Side-chain replacements in a minibinder against FlhD

The starting design was a 93-residue minibinder that laid its first and fourth helices against a largely helical surface of the flagellar transcriptional regulator FlhD. All structures and binding effects described here were predicted by a model, and none was measured in an experiment.

Target sequence: MNSSQILAEIREANMSYLMLAQALLRTDRAAALERLGIAEEAAYLIEHMSPPQLVKVASGNTLLCRIRLSDDLVWELITHHGSARDALAAGSAGDRRAA

Starting design: SPNAREVIRSWPKVMKIILGLLGDEEVIKKVEKAAEKYKRTGSVSEFVKDGREIAELLKEVADSAEDPNSFDVRIGYVFYEASLQDIRYLEQQ

Structure prediction before any mutation:
């Protein structure tokens, strides 16, 4: 896979994410904020973007959406095959480090 | 244009999600056919015609729903309006 193909896939993923996020924000802002896990300032911007603005934001060379899990929880998921639910439960209380 | 392609590649994915919430598989098939036709032809103008028809069908599906206040119906109307904006943008490309 070449760099151009990777960038095209990133842009498509970003655009799909932004279109869906915008629809969610326009439908029920409070629920969308909770589900998207984004700051209110970012939500306001996404909600009010025009199609060409969405395209411009999507056209970066980095993926816009992020894993919402902490680094410690991601590490536990990688190291605990078949127990991802247990790792998620362990990390949700704010105690994210294995001692 | 490259910008039009980003909209055209992403819009069918989001539209299928919305139609799936409303439980309408026949319109989803039309979305899939429109996406495949664009891959084959590269024609933005044909996609605009198909997309406009699909957007109107989304509105009809939302209009026909039993619970007009459900989230699924409300996001259907929201995405109908967003689709009209996308179509206008594509017409200008």

On binder helix 1, Ser10 hydrogen-bonded to target Glu12 and Ser16, Lys13 formed a salt bridge with Glu12, and Trp11 and Val14 covered target Met19. On helix 4, Phe71, Ile75 and Val78 lay along the target stretch from Ala23 to Asp28, while Gln85 and Tyr89 reached target Pro51. Each design below was made from the current lead, the best sequence up to that point, and compared with it.

1. Val7Trp with Val14Leu made binding far less likely, by the model. Both valines had touched target Met19, and Val14 also met target Ser16 and Leu20. The variant could not be placed reliably. Larger side chains may have crowded this surface, though neither replacement was tried alone.

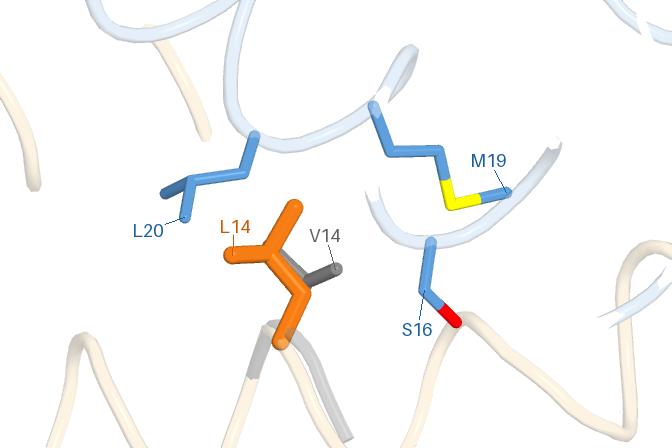
Val14Leu overlaid on the earlier pose by target Ser16, Met19 and Leu20, with the old side chain gray, the new one orange and target residues blue. Only one of the repeated predictions is pictured each time, with dashes for its possible hydrogen bonds; a bond that most other predictions lack is treated as absent in the text.

2. With Phe71Tyr, the model judged the design far less likely to bind. The phenylalanine had rested against target Leu24, Thr27 and Asp28, and tyrosine gave no dependable complex. It adds only a hydroxyl, so the site probably lacked room or a hydrogen-bond partner for that group.

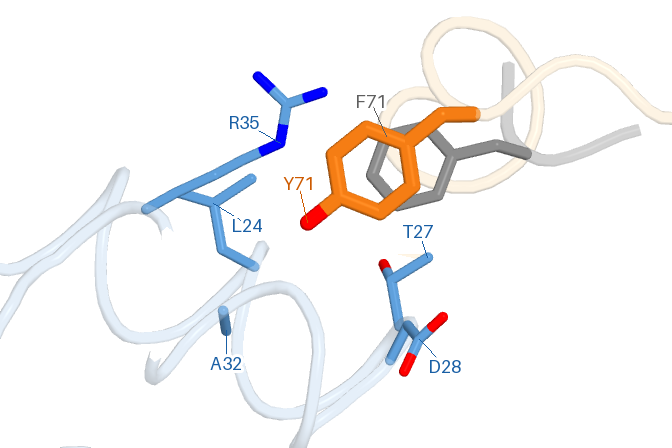
Phe71Tyr beside target Leu24, Thr27, Asp28, Ala32 and Arg35.

3. Phe71Gly sharply lowered the predicted likelihood of binding. Glycine removed the ring that had covered target Leu24, Thr27 and Asp28, and may also have loosened the helix. The binder's position became uncertain. Together with design 2, this suggested a close fit for phenylalanine.

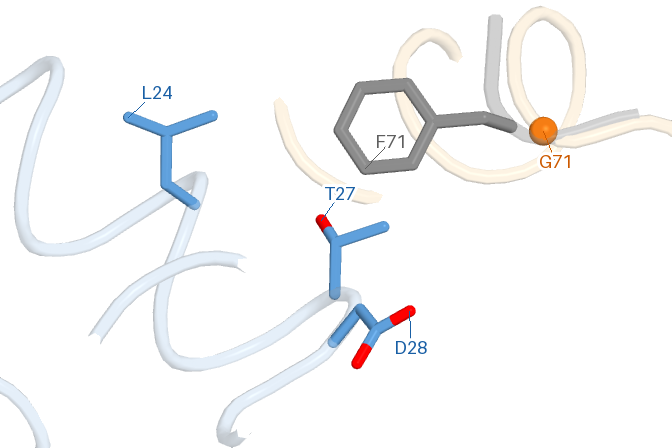
Phe71Gly overlaid on the earlier pose by target Leu24, Thr27 and Asp28.

4. Ile75Leu was more likely to bind, by the model, and became the current lead. Both isomers touched target Ala23, Leu24 and Thr27, but leucine branches farther from the backbone and generally suits helices better, which may have improved the seating. Elsewhere, binder Glu6 gained contact with target Val55, and binder Phe79 reached target Met19 as binder Val7 left it.

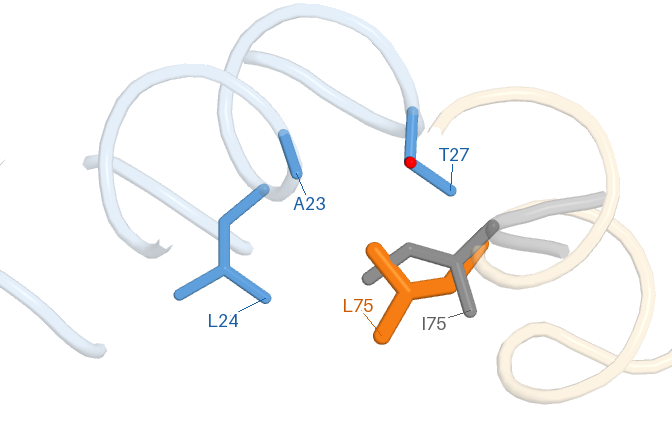
Ile75Leu beside target Ala23, Leu24 and Thr27.

5. Asp24Ala and Gln85Glu raised the modelled likelihood of binding, and both were carried forward. Glu85 kept the glutamine's contact with target Pro51 and added a salt bridge to target Arg26, a plausible source of the gain. Binder position 24, in a loop, had no lasting target contact before or after, although an indirect contribution remained possible.

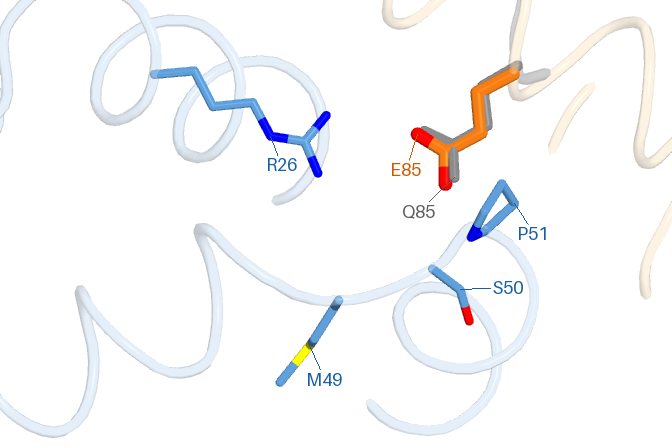
Gln85Glu beside target Arg26, Met49, Ser50 and Pro51.

6. Combining Leu75Met with Glu85Pro left the design far less likely to bind in the model. Met75 touched the same three target residues as leucine. Pro85 stayed against target Pro51 but lost the salt bridge to Arg26. Because proline lacks a backbone amide hydrogen, it may also have distorted helix 4.

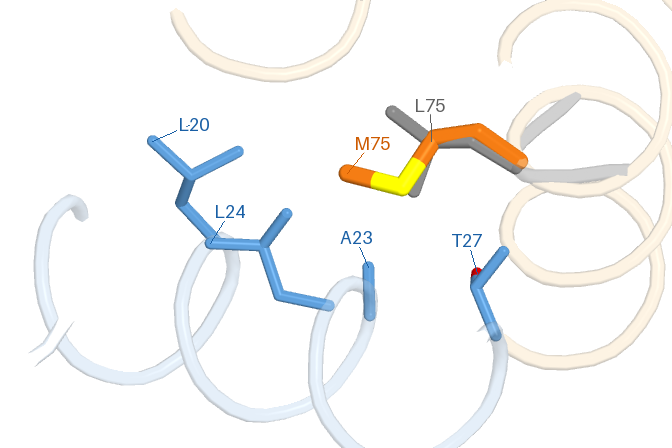
Leu75Met beside target Leu20, Ala23, Leu24 and Thr27.

7. For Arg9Tyr with Leu75Tyr, binding was predicted to be far less likely. In the current lead, Arg9 formed a salt bridge with target Glu12, and Leu75 sat against target Ala23, Leu24 and Thr27. No trustworthy arrangement emerged, perhaps through the lost charge, the bulky ring at position 75, or both.

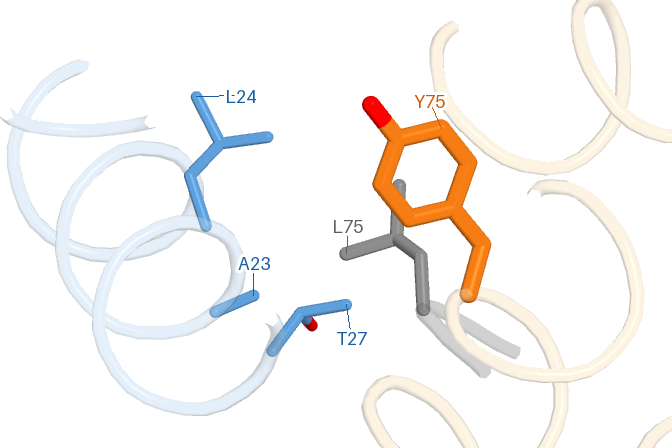
Leu75Tyr overlaid on the earlier pose by target Ala23, Leu24 and Thr27.

8. Leu75Arg alone was far less likely to bind, according to the model. The variant had no convincing placement. A long, charged side chain was presumably ill suited to the largely nonpolar patch that leucine had covered around target Ala23 and Leu24, with positive target Arg26 nearby.

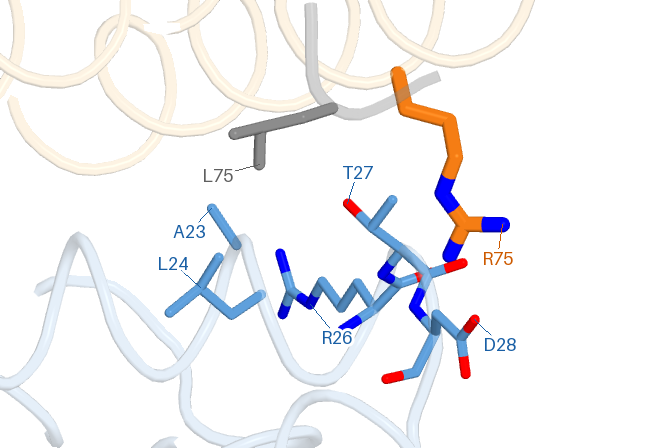
Leu75Arg overlaid on the earlier pose by target Ala23, Leu24, Arg26 and Thr27.

9. Glu6Lys with Val78Met greatly reduced the computed chance of binding. Position 6 traded contact with target Val55 for a hydrogen bond to target Ser59. Valine had met target Ala23, Arg26 and Thr27, whereas methionine kept only Arg26. Binder Ser10 and Lys13 each lost a contact with target Glu12, while binder Phe71 reached target Arg35. The longer side chain at 78 may have shifted the binder, but its effect was not isolated.

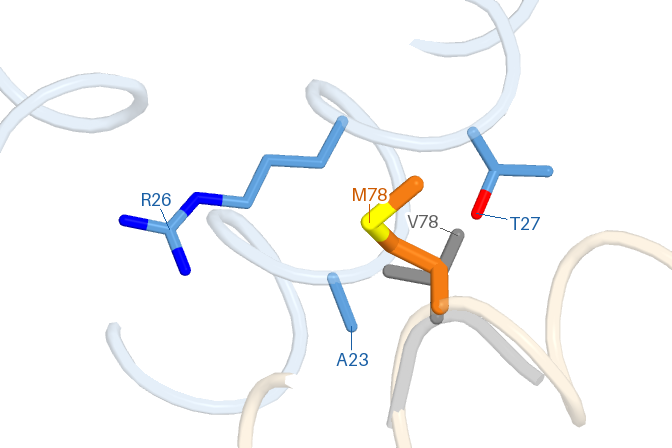
Val78Met beside target Ala23, Arg26 and Thr27.

10. Val78Pro and Phe79Trp gave a design that the model found far less likely to bind. Val78 had lain against target Ala23, Arg26 and Thr27, and Phe79 had grazed Ala23. The new contacts could not be assigned with confidence. Proline within the helix and a larger ring beside it could each have disturbed this face.

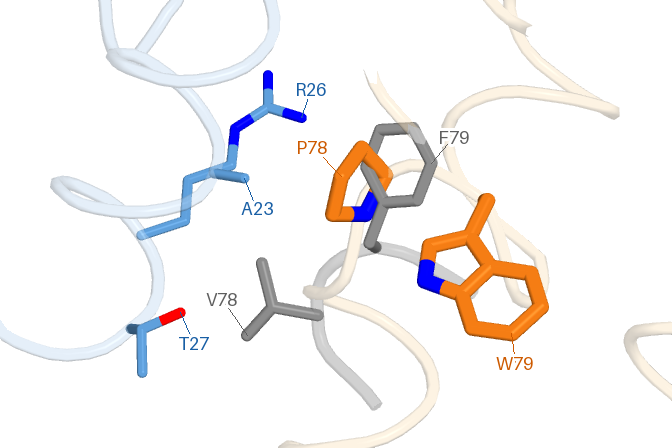
Val78Pro and Phe79Trp overlaid on the earlier pose by target Ala23, Arg26 and Thr27.

11. After Arg74Ser and Asp86Arg, predicted binding was far less likely. Arg74 had hydrogen-bonded to the backbone of target Thr27, which serine scarcely reached. Arg86 turned the aspartate's glancing contacts with target Met19 and Pro51 into close ones and hydrogen-bonded to target Gln22. Binder Phe71 gained target Arg35, and binder Glu6 lost target Val55. The new contacts apparently did not compensate for those given up.

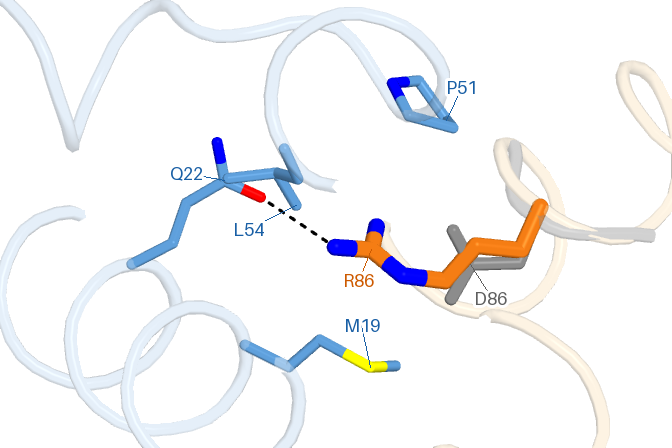
Asp86Arg beside target Met19, Gln22, Pro51 and Leu54.

12. The design carrying Lys13Gln and Glu85Asp was less likely to bind, by the model. Gln13 made a hydrogen bond to target Glu12 in place of a salt bridge. Asp85 kept its charge but, one methylene shorter, no longer held target Arg26 or Pro51. Either loss could have explained the decline, which came although binder Phe71 gained target Arg35.

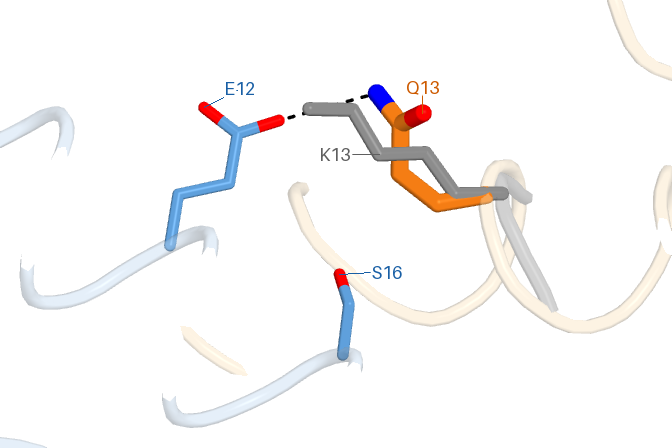
Lys13Gln beside target Glu12 and Ser16.

13. Arg74Glu made the design far less likely to bind in the prediction, and its placement was unreliable. Glutamate could not donate the hydrogen bond that arginine had made to the backbone of target Thr27, and it may have been repelled by target Asp28.

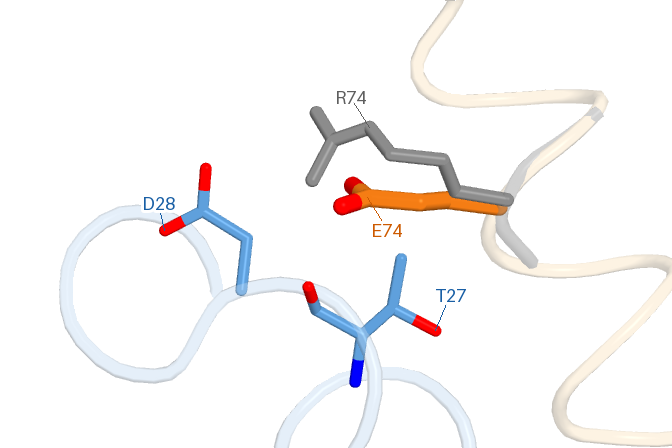
Arg74Glu overlaid on the earlier pose by target Thr27 and Asp28.

14. With Ser10Met and Arg74Asn, the modelled likelihood of binding fell steeply. The binder sat differently, with Met10 against target Glu40, Glu41 and Tyr44, and Asn74 hydrogen-bonded to the backbone of target Lys56. Losing the original bonds to target Glu12, Ser16 and Thr27 may have released both helices from their site.

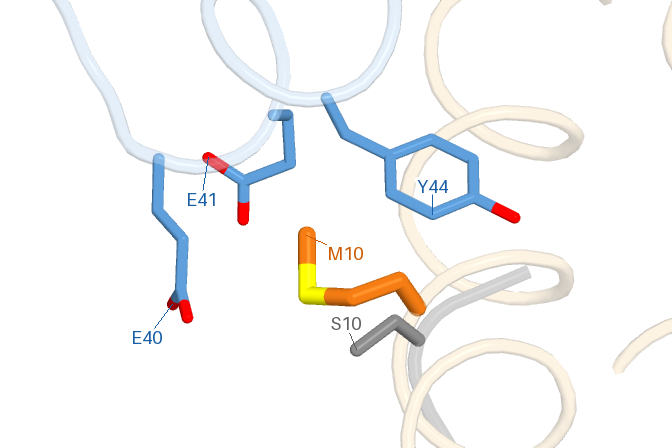
Ser10Met by target Glu40, Glu41 and Tyr44, with the old binder overlaid on the new pose.

15. Val14Asn paired with Arg74Thr was judged far less likely to bind, and the model settled on no clear complex. Asparagine put a polar amide where valine had met target Ser16, Met19 and Leu20. Threonine was probably too short to reproduce arginine's bond to target Thr27.

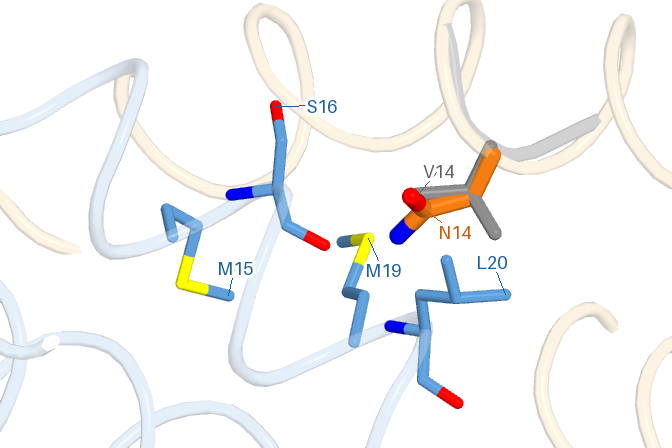
Val14Asn overlaid on the earlier pose by target Met15, Ser16, Met19 and Leu20.

16. Ser10Phe and Tyr89Glu together made binding far less likely, by the model. No credible placement was found. Phenylalanine may have been too large for serine's hydrogen-bonded niche among target Glu12, Met15, Ser16 and Met19, while glutamate removed the ring that had covered target Pro51 and Pro52.

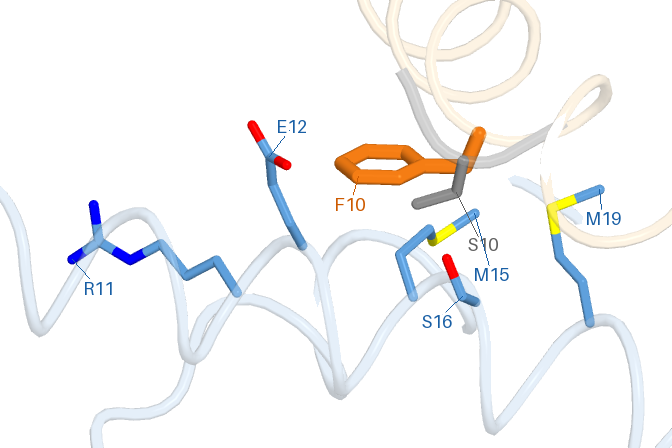
Ser10Phe beside target Arg11, Glu12, Met15, Ser16 and Met19.

17. Glu6Leu with Val78Ala was predicted to be more likely to bind, and both replacements were kept. Glutamate had touched only target Val55, whereas leucine also met target Arg11, Glu12 and Met15. Ala78 merely brushed valine's former partners, and binder Phe79 settled against target Ala23. Binder Ser10 loosened its hold on target Ser16, and binder Lys13 lost packing against target Glu12 but kept its salt bridge. Leucine's broader contact may have outweighed these losses, or alanine may have allowed a closer approach.

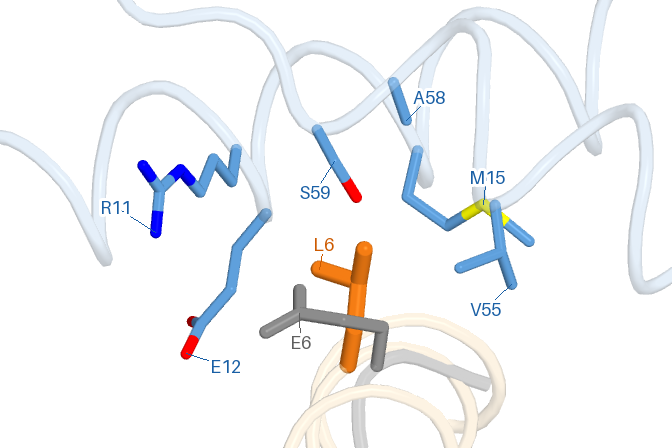
Glu6Leu beside target Arg11, Glu12, Met15 and Val55.

Design 17 was the best overall. It carried Glu6Leu, Asp24Ala, Ile75Leu, Val78Ala and Gln85Glu, had a confidently predicted interface, and was far more likely to bind than the start, by the model.

Final design: SPNARLVIRSWPKVMKIILGLLGAEEVIKKVEKAAEKYKRTGSVSEFVKDGREIAELLKEVADSAEDPNSFDVRLGYAFYEASLEDIRYLEQQ

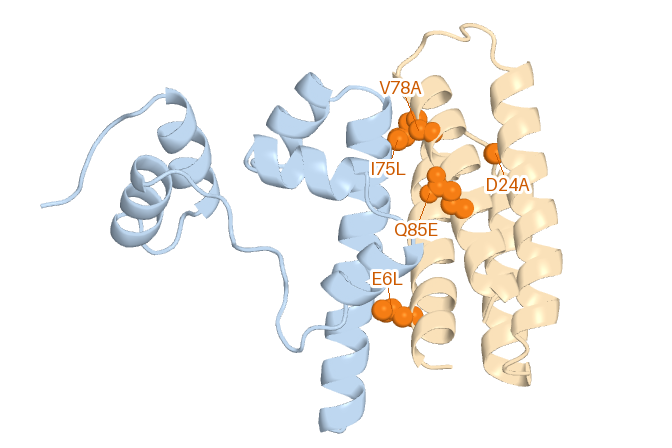
The final complex, with the target pale blue, the binder pale orange and side chains that differ from the start as orange spheres.

The predictions favored a binder that held FlhD with two helices. Single replacements gave the clearest evidence, all on helix 4: phenylalanine at 71 and leucine at 75 against the target surface around Leu24 and Thr27, and arginine at 74 to reach the Thr27 backbone. Paired replacements supported, less directly, a small residue at 78, glutamate at 85 for target Arg26, and tyrosine at 89 over target Pro51 and Pro52. On helix 1, they pointed to leucine at 6 near target Met15 and Val55, a small hydrogen-bonding serine at 10, positive side chains at 9 and 13 for target Glu12, and a compact nonpolar residue at 14.

The predictions disfavored tyrosine or glycine at binder position 71, arginine at 75 and charge reversal at 74. With the uncertainty of paired replacements, they also argued against proline within helix 4, bulky residues at 10, and shortening or neutralizing the side chains that formed salt bridges.